# Tuning a nanobody against an Amycolatopsis cupin

A tryptophan on a short helix was the landmark of this site on the target, a cupin from Amycolatopsis. Beside it lay strands rich in aromatic residues and, on the other side, the N-terminus. The binder was a 120-residue nanobody.

Target sequence: AAMSVGFARYGKGEKNPWKMTYDEALVITSGTFTVEGPSGSVTARAGEVIYLRSGTEVVYAADEDTELVYVTYPHWLAATESSVEAHRLGDFHEA

Starting nanobody: DVQLVESGGGLVQPGGSLRLSCAASGDISRFVGLGWYRQAPGKQRELVATIFDNGDTVYADSVKGRFTISRDNAKNTVYLQMNSLRPEDTAVYYCNAIKELGLPQVKHYWGQGTLVTVSS

Modelled complex:
């Protein structure tokens, strides 16, 4: 298995509940981004990094319009689709 | 948007082989995943194989060792080589492309399907 690397954009106020089936680093390049977790929230601004471990149930929350780079291991979609959490993909759709 | 057109389906005897092709109307290098699903009569659509943008592949247990997914970015085409076909592989096979909208959000694009019948 290999890492997946990509870019993501979130609109101000967007919240996306999720459960990690992979490890993830989020490198914030613009805006302010919060990950709400069971033991509290972590907020990062441009130049800061959020690290998330597999197994963690989170809410991604964009406090402002946000751009970031994500790095996951293994590939986030492969891990999600092969897990019991695959149903969560149906919770996020562009109309 | 992308249009996906499958070809290569047909009638084949058990133990035979078929190669499915899926031609895309646009650049497939921009999708996080390309794959094949199938739906047999009376059953839900199920994953057969996916090839991801990092090169990793995933196969359903029932097809491992018999089916191989591949891609040719220059031709904007994804393939499914199906060997050692069994009657239970009979289904309509759908090409699938997965576009990332912003992790973890995705959009799936689907072809119209091509019928594979494995029968003596």
């Amino acid at each position: 298995a290999a890492m997946s690397v990509g870019f993501a954009r979130y609109g101000k106020g967007e919240k996306n509940p999720w459960k990690m089936t992979y490890d993830e680093a989020l490198v914030i390049t613009s805006g302010t981004f919060t990950v709400e977790g069971p033991s509290g929230s972590v907020t990062a601004r441009a130049g800061e990094v959020i690290y998330l471990r597999s197994g963690t149930e989170v809410v991604y929350a964009a406090d402002e319009d946000t751009e970031l780079v994500y790095v996951t291991y293994p590939h986030w979609l492969a891990a999600t689709e092969s897990s019991v959490e695959a149903h969560r993909l149906g919770d996020f759709h562009e109309a | 948007d992308v249009q996906l057109v499958e070809s290569g389906g047909g009638l084949v005897q058990p133990g035979g082989s078929l190669r499915l092709s899926c031609a895309a109307s646009g650049d497939i290098s921009r999708f996080v995943g390309l794959g094949w699903y199938r739906q047999a009569p009376g059953k839900q659509r199920e994953l057969v194989a996916t090839i991801f943008d990092n090169g990793d592949t995933v196969y359903a247990d029932s097809v491992k060792g018999r089916f191989t997914i591949s891609r040719d970015n220059a031709k904007n085409t994804v393939y499914l080589q199906m060997n050692s076909l069994r009657p239970e592989d009979t289904a309509v096979y759908y090409c699938n492309a997965i576009k990332e909208l912003g992790l973890p959000q995705v959009k799936h694009y689907w072809g119209q399907g091509t019928l594979v019948t494995v029968s003596s």

The structures here were all modeled, so read every effect on binding as a prediction rather than a measurement. Numbering is sequential along each chain, with no antibody scheme applied.

At the start, the binder's CDR3 lay against the target's Trp76 and neighboring strands, while CDR2 met His75, Leu77, Ala78 and the N-terminus. Each design was made from, and compared with, the best one so far, which I call the template.

## 1. L103Y

With L103Y in CDR3, predicted recognition of the target improved greatly. The binder's Leu103 had packed against the target's Tyr60, Tyr70 and Trp76, with a backbone hydrogen bond to Tyr10. Tyrosine kept all of that, added packing against Glu24, and hydrogen-bonded to Tyr22, Glu24 and Tyr60. The likely explanation is an aromatic pocket with polar groups that leucine could not satisfy. This design became the template.

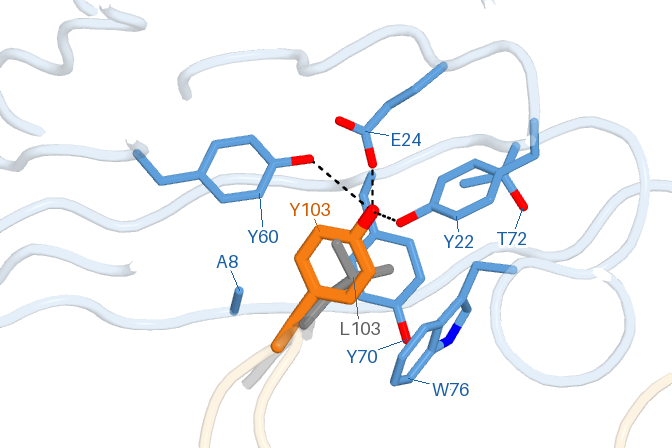
L103Y among the target's Tyr22, Glu24, Tyr60, Tyr70 and Trp76, with the old side chain gray, the new one orange and target residues blue. Dashes in these pictures mark polar contacts in a single prediction; the text goes by what most predictions agree on, which may be fewer bonds.

## 2. Y103Q and V106L

The computed outcome of Y103Q with V106L was a much less stable complex. In CDR3, Gln103 still hydrogen-bonded to the target's Tyr22 and Glu24, but lost Tyr60 and the packing against Glu24. Leu106 added the target's Leu77 to valine's contacts with Trp76 and Leu89. Polar groups without a ring may have filled the pocket poorly, though either substitution could have contributed. The template stayed.

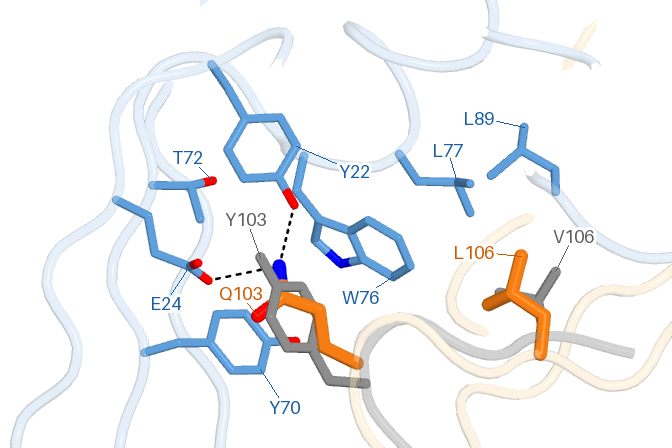
Y103Q and V106L with the target's Tyr22, Glu24, Tyr70, Trp76, Leu77 and Leu89.

## 3. D53T and P104I

Consider D53T with P104I, which worsened predicted binding sharply. In CDR2, Asp53 had hydrogen-bonded to the target's His75, whereas threonine found no lasting partner. The binder's Asn54 also lost its bonds to the backbone of the target's Ala2 and Met3. In CDR3, Ile104 kept proline's contacts with Trp18, Tyr60 and Trp76 but not Asn16. Weaker CDR2 anchoring and a more flexible CDR3 were both plausible causes, and neither substitution was kept.

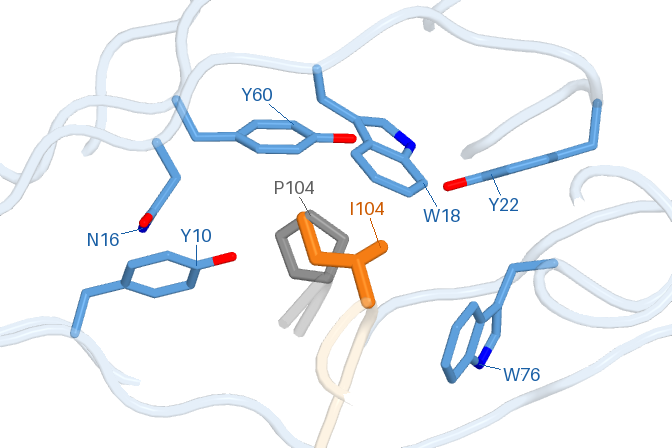
P104I beside the target's Asn16, Trp18, Tyr60 and Trp76.

## 4. V106W and H108R

The modeled interaction of the V106W, H108R variant lost a great deal of strength against the template. Trp106 reached the target's Leu77 and Glu81 and kept Leu89, but gave up valine's contact with Trp76. Further along CDR3, His108 had only grazed the target's Leu89 and Phe92, while arginine formed a salt bridge with Glu81. That bridge did not rescue the pair, perhaps because the bulky indole fitted poorly. Both were discarded.

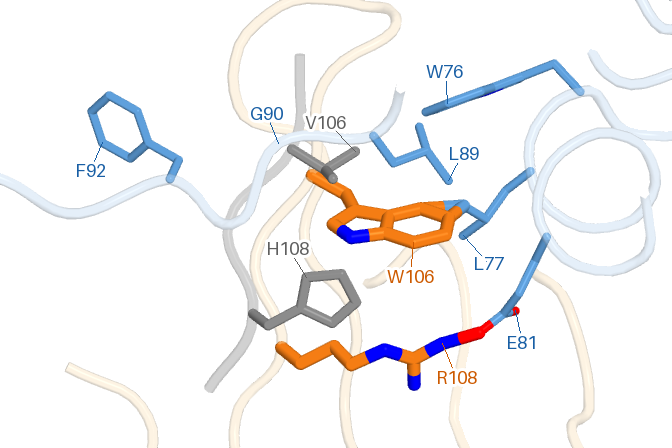
V106W and H108R near the target's Trp76, Leu77, Glu81, Leu89 and Phe92.

## 5. F52L and I98V

In the F52L, I98V mutant, predicted target binding was enhanced. Leu52 in CDR2 kept phenylalanine's contacts with the target's His75 and Leu77 while dropping Ala78 and Glu81. Val98 in CDR3 packed against Leu77 as isoleucine had. Elsewhere, the binder's Val32 traded Leu77 for Trp76, and His108 gained a hydrogen bond to the target's Leu89 backbone. Smaller side chains may have let the binder settle better against the helix. Both went into the template, with the credit undivided.

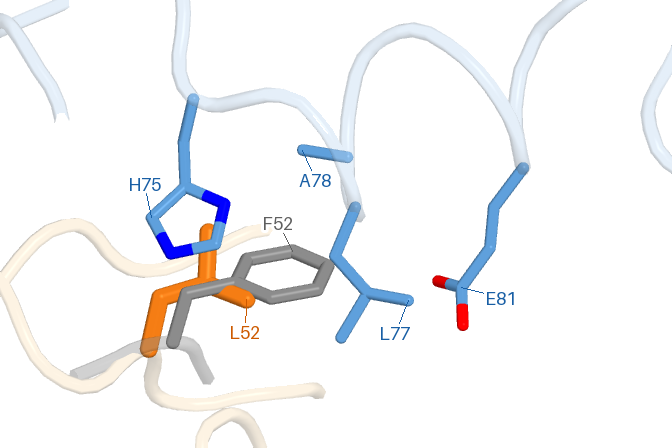
F52L facing the target's His75, Leu77, Ala78 and Glu81.

## 6. V106P

When V106P was made, predicted recognition deteriorated severely. Proline still touched the target's Trp76 but exchanged Leu89 for Leu77. The binder's His108 swapped its bond to the Leu89 backbone for one to Glu81, and Gln105 stopped packing against the target's Asn16. Proline restricts the backbone and has no amide hydrogen, so it may have distorted this stretch of CDR3. Valine stayed.

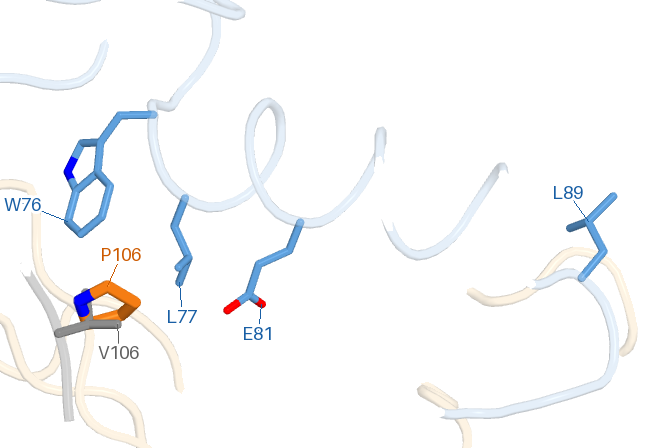
V106P with the target's Trp76, Leu77, Glu81 and Leu89.

## 7. D56Y and V98W

The outcome of D56Y with V98W was a strongly destabilized complex in the model. In CDR2, Tyr56 packed against the target's Ala1 and Ala2 but lacked aspartate's hydrogen bond to the Ala2 backbone. Trp98 spread from the target's Leu77 onto Glu81 and Leu89. Meanwhile, the binder's Val32 lost Trp76, Leu52 lost Leu77, and Asp53 lost His75. The added bulk seemed to displace existing contacts, and the template was retained.

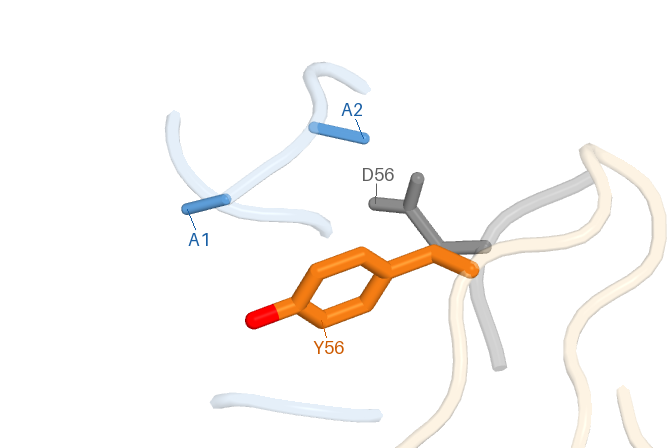
D56Y next to the target's Ala1 and Ala2.

## 8. L52I

Next came L52I, which left predicted binding about where it was. Isoleucine kept the target's His75 and Leu77 and added Ala78, and the binder's Thr50 picked up a hydrogen bond to Glu81. Against that, Asn54 lost its bond to the target's Ala2 backbone and Asp56 left Ala1. The gains and losses may simply have canceled, and Leu52 stayed in the template.

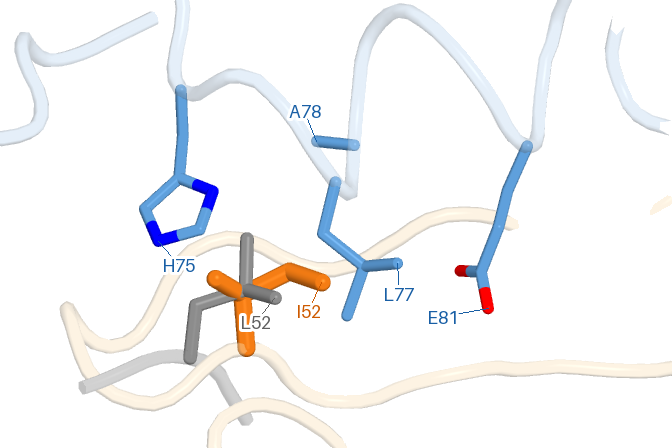
L52I against the target's His75, Leu77, Ala78 and Glu81.

## 9. D56T and Y103L

The D56T, Y103L variant made a far weaker predicted interaction than the template. Thr56 only brushed the target's Ala2, losing aspartate's hydrogen bond there and its packing against Ala1. Leu103 kept Tyr10, Tyr70 and Trp76 but lost Tyr22, Glu24 and Tyr60. Since this reversed the substitution in design 1, position 103 probably explained much of the drop, leaving the cost of D56T unclear. Neither was adopted.

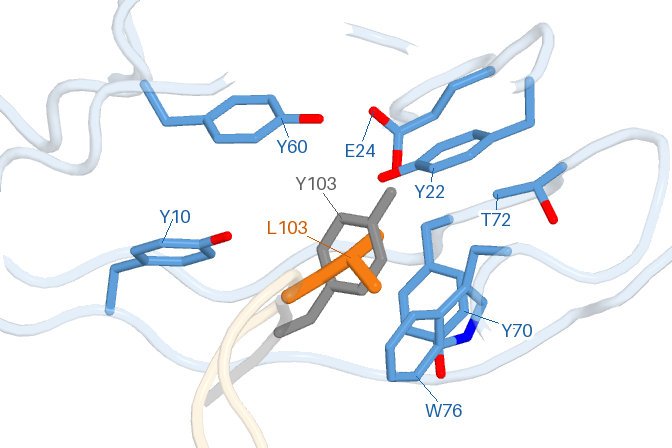
Y103L among the target's Tyr10, Tyr22, Glu24, Tyr60, Tyr70 and Trp76.

## 10. Y103F

For mutant Y103F, computed target binding was diminished. Phenylalanine still packed against the target's Glu24, Tyr70 and Trp76, and touched Thr72 in place of Tyr60. Without a hydroxyl, however, it could not hydrogen-bond to Tyr22 or Glu24. This suggested that the hydroxyl itself mattered, as one would expect where a ring covers a carboxylate that needs a partner. Tyrosine was kept.

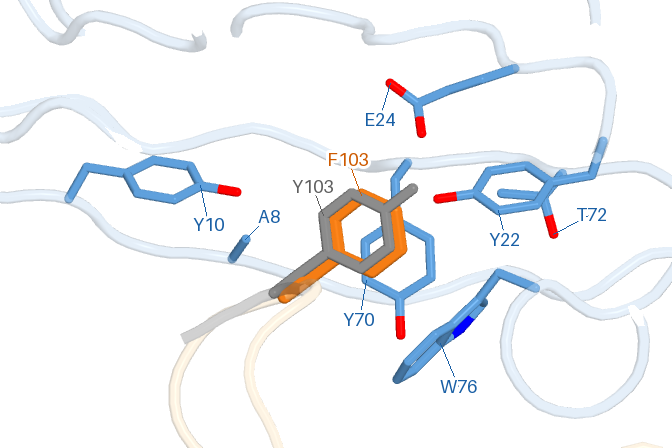
Y103F with the target's Tyr22, Glu24, Tyr70, Thr72 and Trp76.

## 11. G33P and V106I

Once G33P and V106I were made, predicted recognition fell steeply. In CDR1, Pro33 packed against the target's Leu77, which glycine had hardly reached. Ile106 had the same partners as valine, Trp76 and Leu89. Yet the binder's Val32 lost Trp76, Leu52 lost Leu77, and Asn54 lost its bond to Ala2. Replacing glycine with proline may have strained CDR1, although an effect of isoleucine could not be excluded. The template was unchanged.

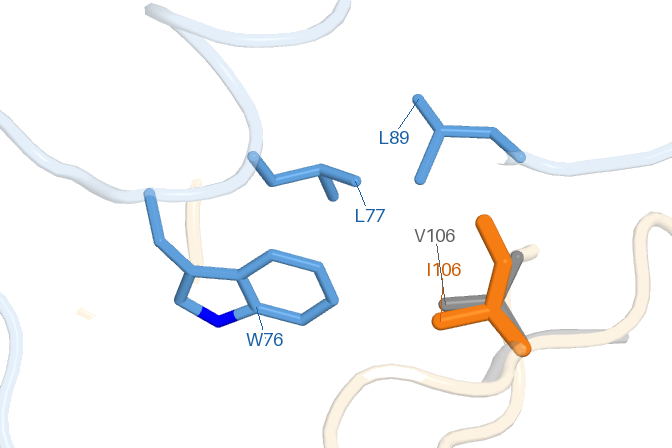
V106I beside the target's Trp76, Leu77 and Leu89.

## 12. Y103L and P104L

The predicted outcome of Y103L with P104L was a large loss of complex stability. The binder shifted on the target, and Leu103 now lay against Ala8, Tyr10 and Tyr60, with none of tyrosine's hydrogen bonds, even the backbone one. Leu104 kept Trp18 and Tyr60 but lost Asn16, as did the binder's Gln105. Tyrosine and proline together probably held the CDR3 tip in register, and both were retained.

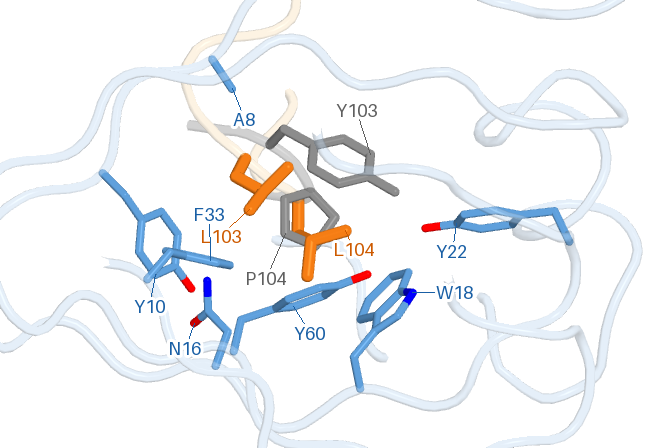
Y103L and P104L near the target's Ala8, Tyr10, Asn16, Trp18 and Tyr60.

## 13. D53S and N54L

Take D53S with N54L, which made modeled binding much worse. Asp53 had bonded to the target's His75, and Asn54 had packed against that histidine while bonding to the backbone of Ala2 and Met3. Neither replacement held any consistent contact, and the binder's Asp56 also let go of the target's N-terminus. This polar CDR2 turn appeared to work as a unit, so it stayed as it was.

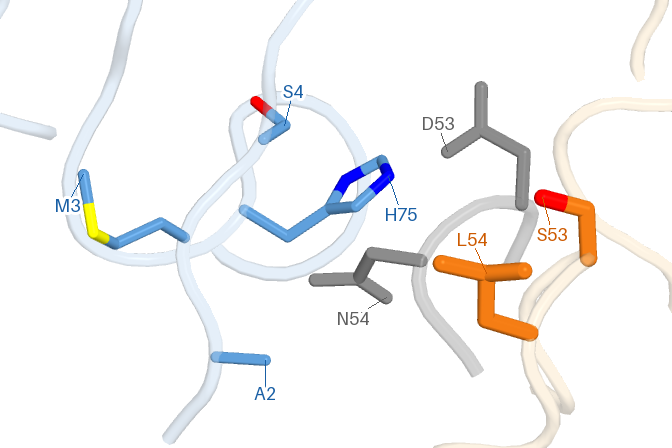
D53S and N54L with the target's Ala2, Met3, Ser4 and His75.

## 14. L52A and K99L

The interaction of the L52A, K99L variant was predicted to gain strength over the template. Ala52 kept the target's His75 and released Leu77, while the binder's Thr50 and framework Leu47 gained contacts with Glu81, including a hydrogen bond from Thr50. Position 99 in CDR3 had no persistent target contact as either lysine or leucine, so contacts could not explain any part it played. Alanine may have made room for a closer approach, but it was never tested alone. Both substitutions were carried forward.

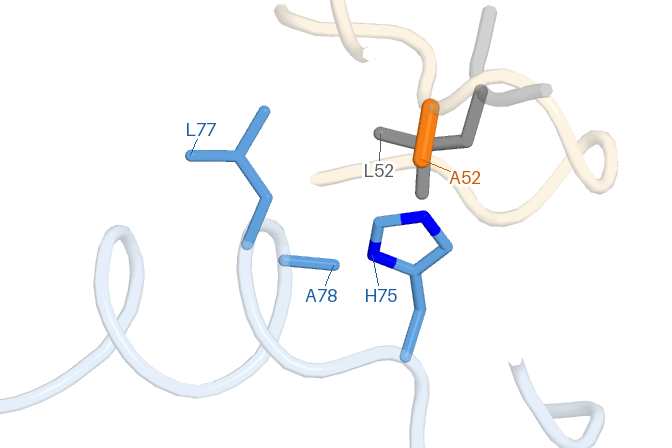
L52A facing the target's His75, Leu77 and Ala78.

## 15. Y103R

In mutant Y103R, predicted binding to the target was reduced. Arginine formed a salt bridge with the target's Glu24, kept the hydrogen bonds to Tyr10 and Tyr22, and packed against Tyr70 and Trp76. It lost Tyr60 and the packing against Glu24. Pairing the charge apparently did not repay the loss of a flat, rigid ring, and tyrosine remained.

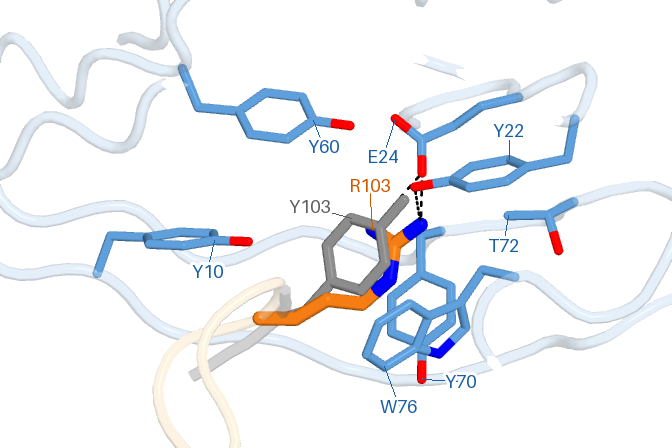
Y103R among the target's Tyr10, Tyr22, Glu24, Tyr60, Tyr70 and Trp76.

## 16. N54L

When N54L was made alone, predicted recognition deteriorated. Leucine still packed against the target's His75 but could not replace asparagine's hydrogen bonds to the backbone of Ala2 and Met3. The binder's Asp56 also lost Ala1, and Tyr103 lost its bond to Tyr60. The target's backbone here probably needed a polar partner, and the substitution was dropped.

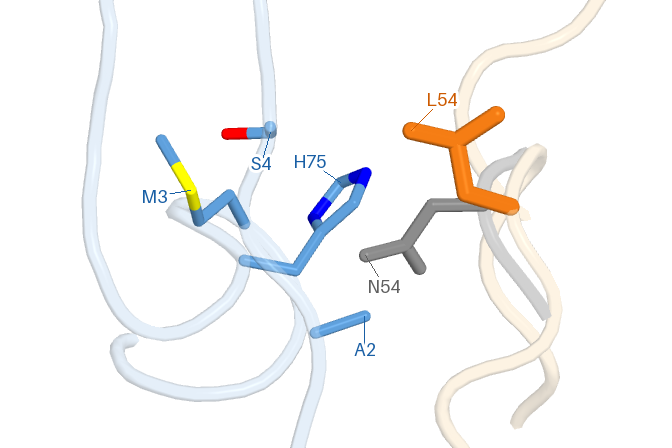
N54L beside the target's Ala2, Met3, Ser4 and His75.

## What the target wants from a binder

The best design overall was design 14, which differed from the start by F52A, I98V, K99L and L103Y. It was predicted to bind far better than the starting nanobody, with a confidently modeled interface.

Final nanobody: DVQLVESGGGLVQPGGSLRLSCAASGDISRFVGLGWYRQAPGKQRELVATIADNGDTVYADSVKGRFTISRDNAKNTVYLQMNSLRPEDTAVYYCNAVLELGYPQVKHYWGQGTLVTVSS

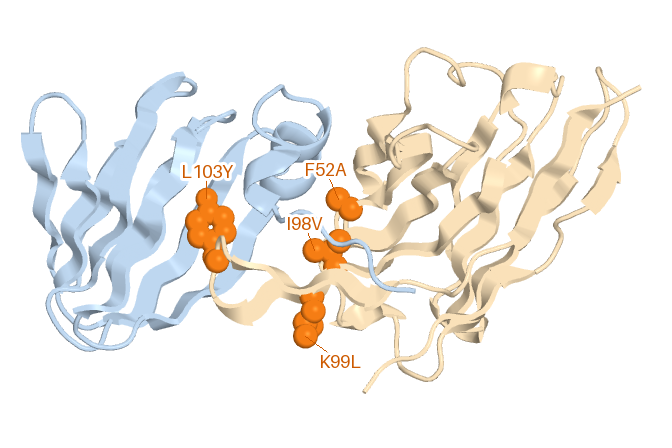
The whole final complex, with the target pale blue, the binder pale orange and side chains that differ from the start as orange spheres.

Above all, the predictions favored tyrosine at binder position 103, with its ring against the target's Tyr60, Tyr70 and Trp76 and its hydroxyl toward Tyr22 and Glu24. Leucine, phenylalanine and arginine each fell short. Around it, the best design kept Glu100 bonded to the target's Tyr70, Pro104 against Trp18, Gln105 bonded to Asn16, and Val106 against Trp76 and Leu89.

In CDR2, the predictions favored short polar side chains: Asp53 for the target's His75, and Asn54 and Asp56 for its N-terminal backbone. Against the helix they favored small nonpolar ones, Ala52 and Val98, although each arrived with a second substitution.

The clearest things to avoid were proline at 106 and leucine at 54. Designs with tryptophan at 98 or 106, proline at 33, or a replacement for Pro104 also fared poorly in the models, but only paired substitutions supported those warnings. Neither extra bulk nor a new salt bridge was enough to improve predicted binding when established contacts were lost with it.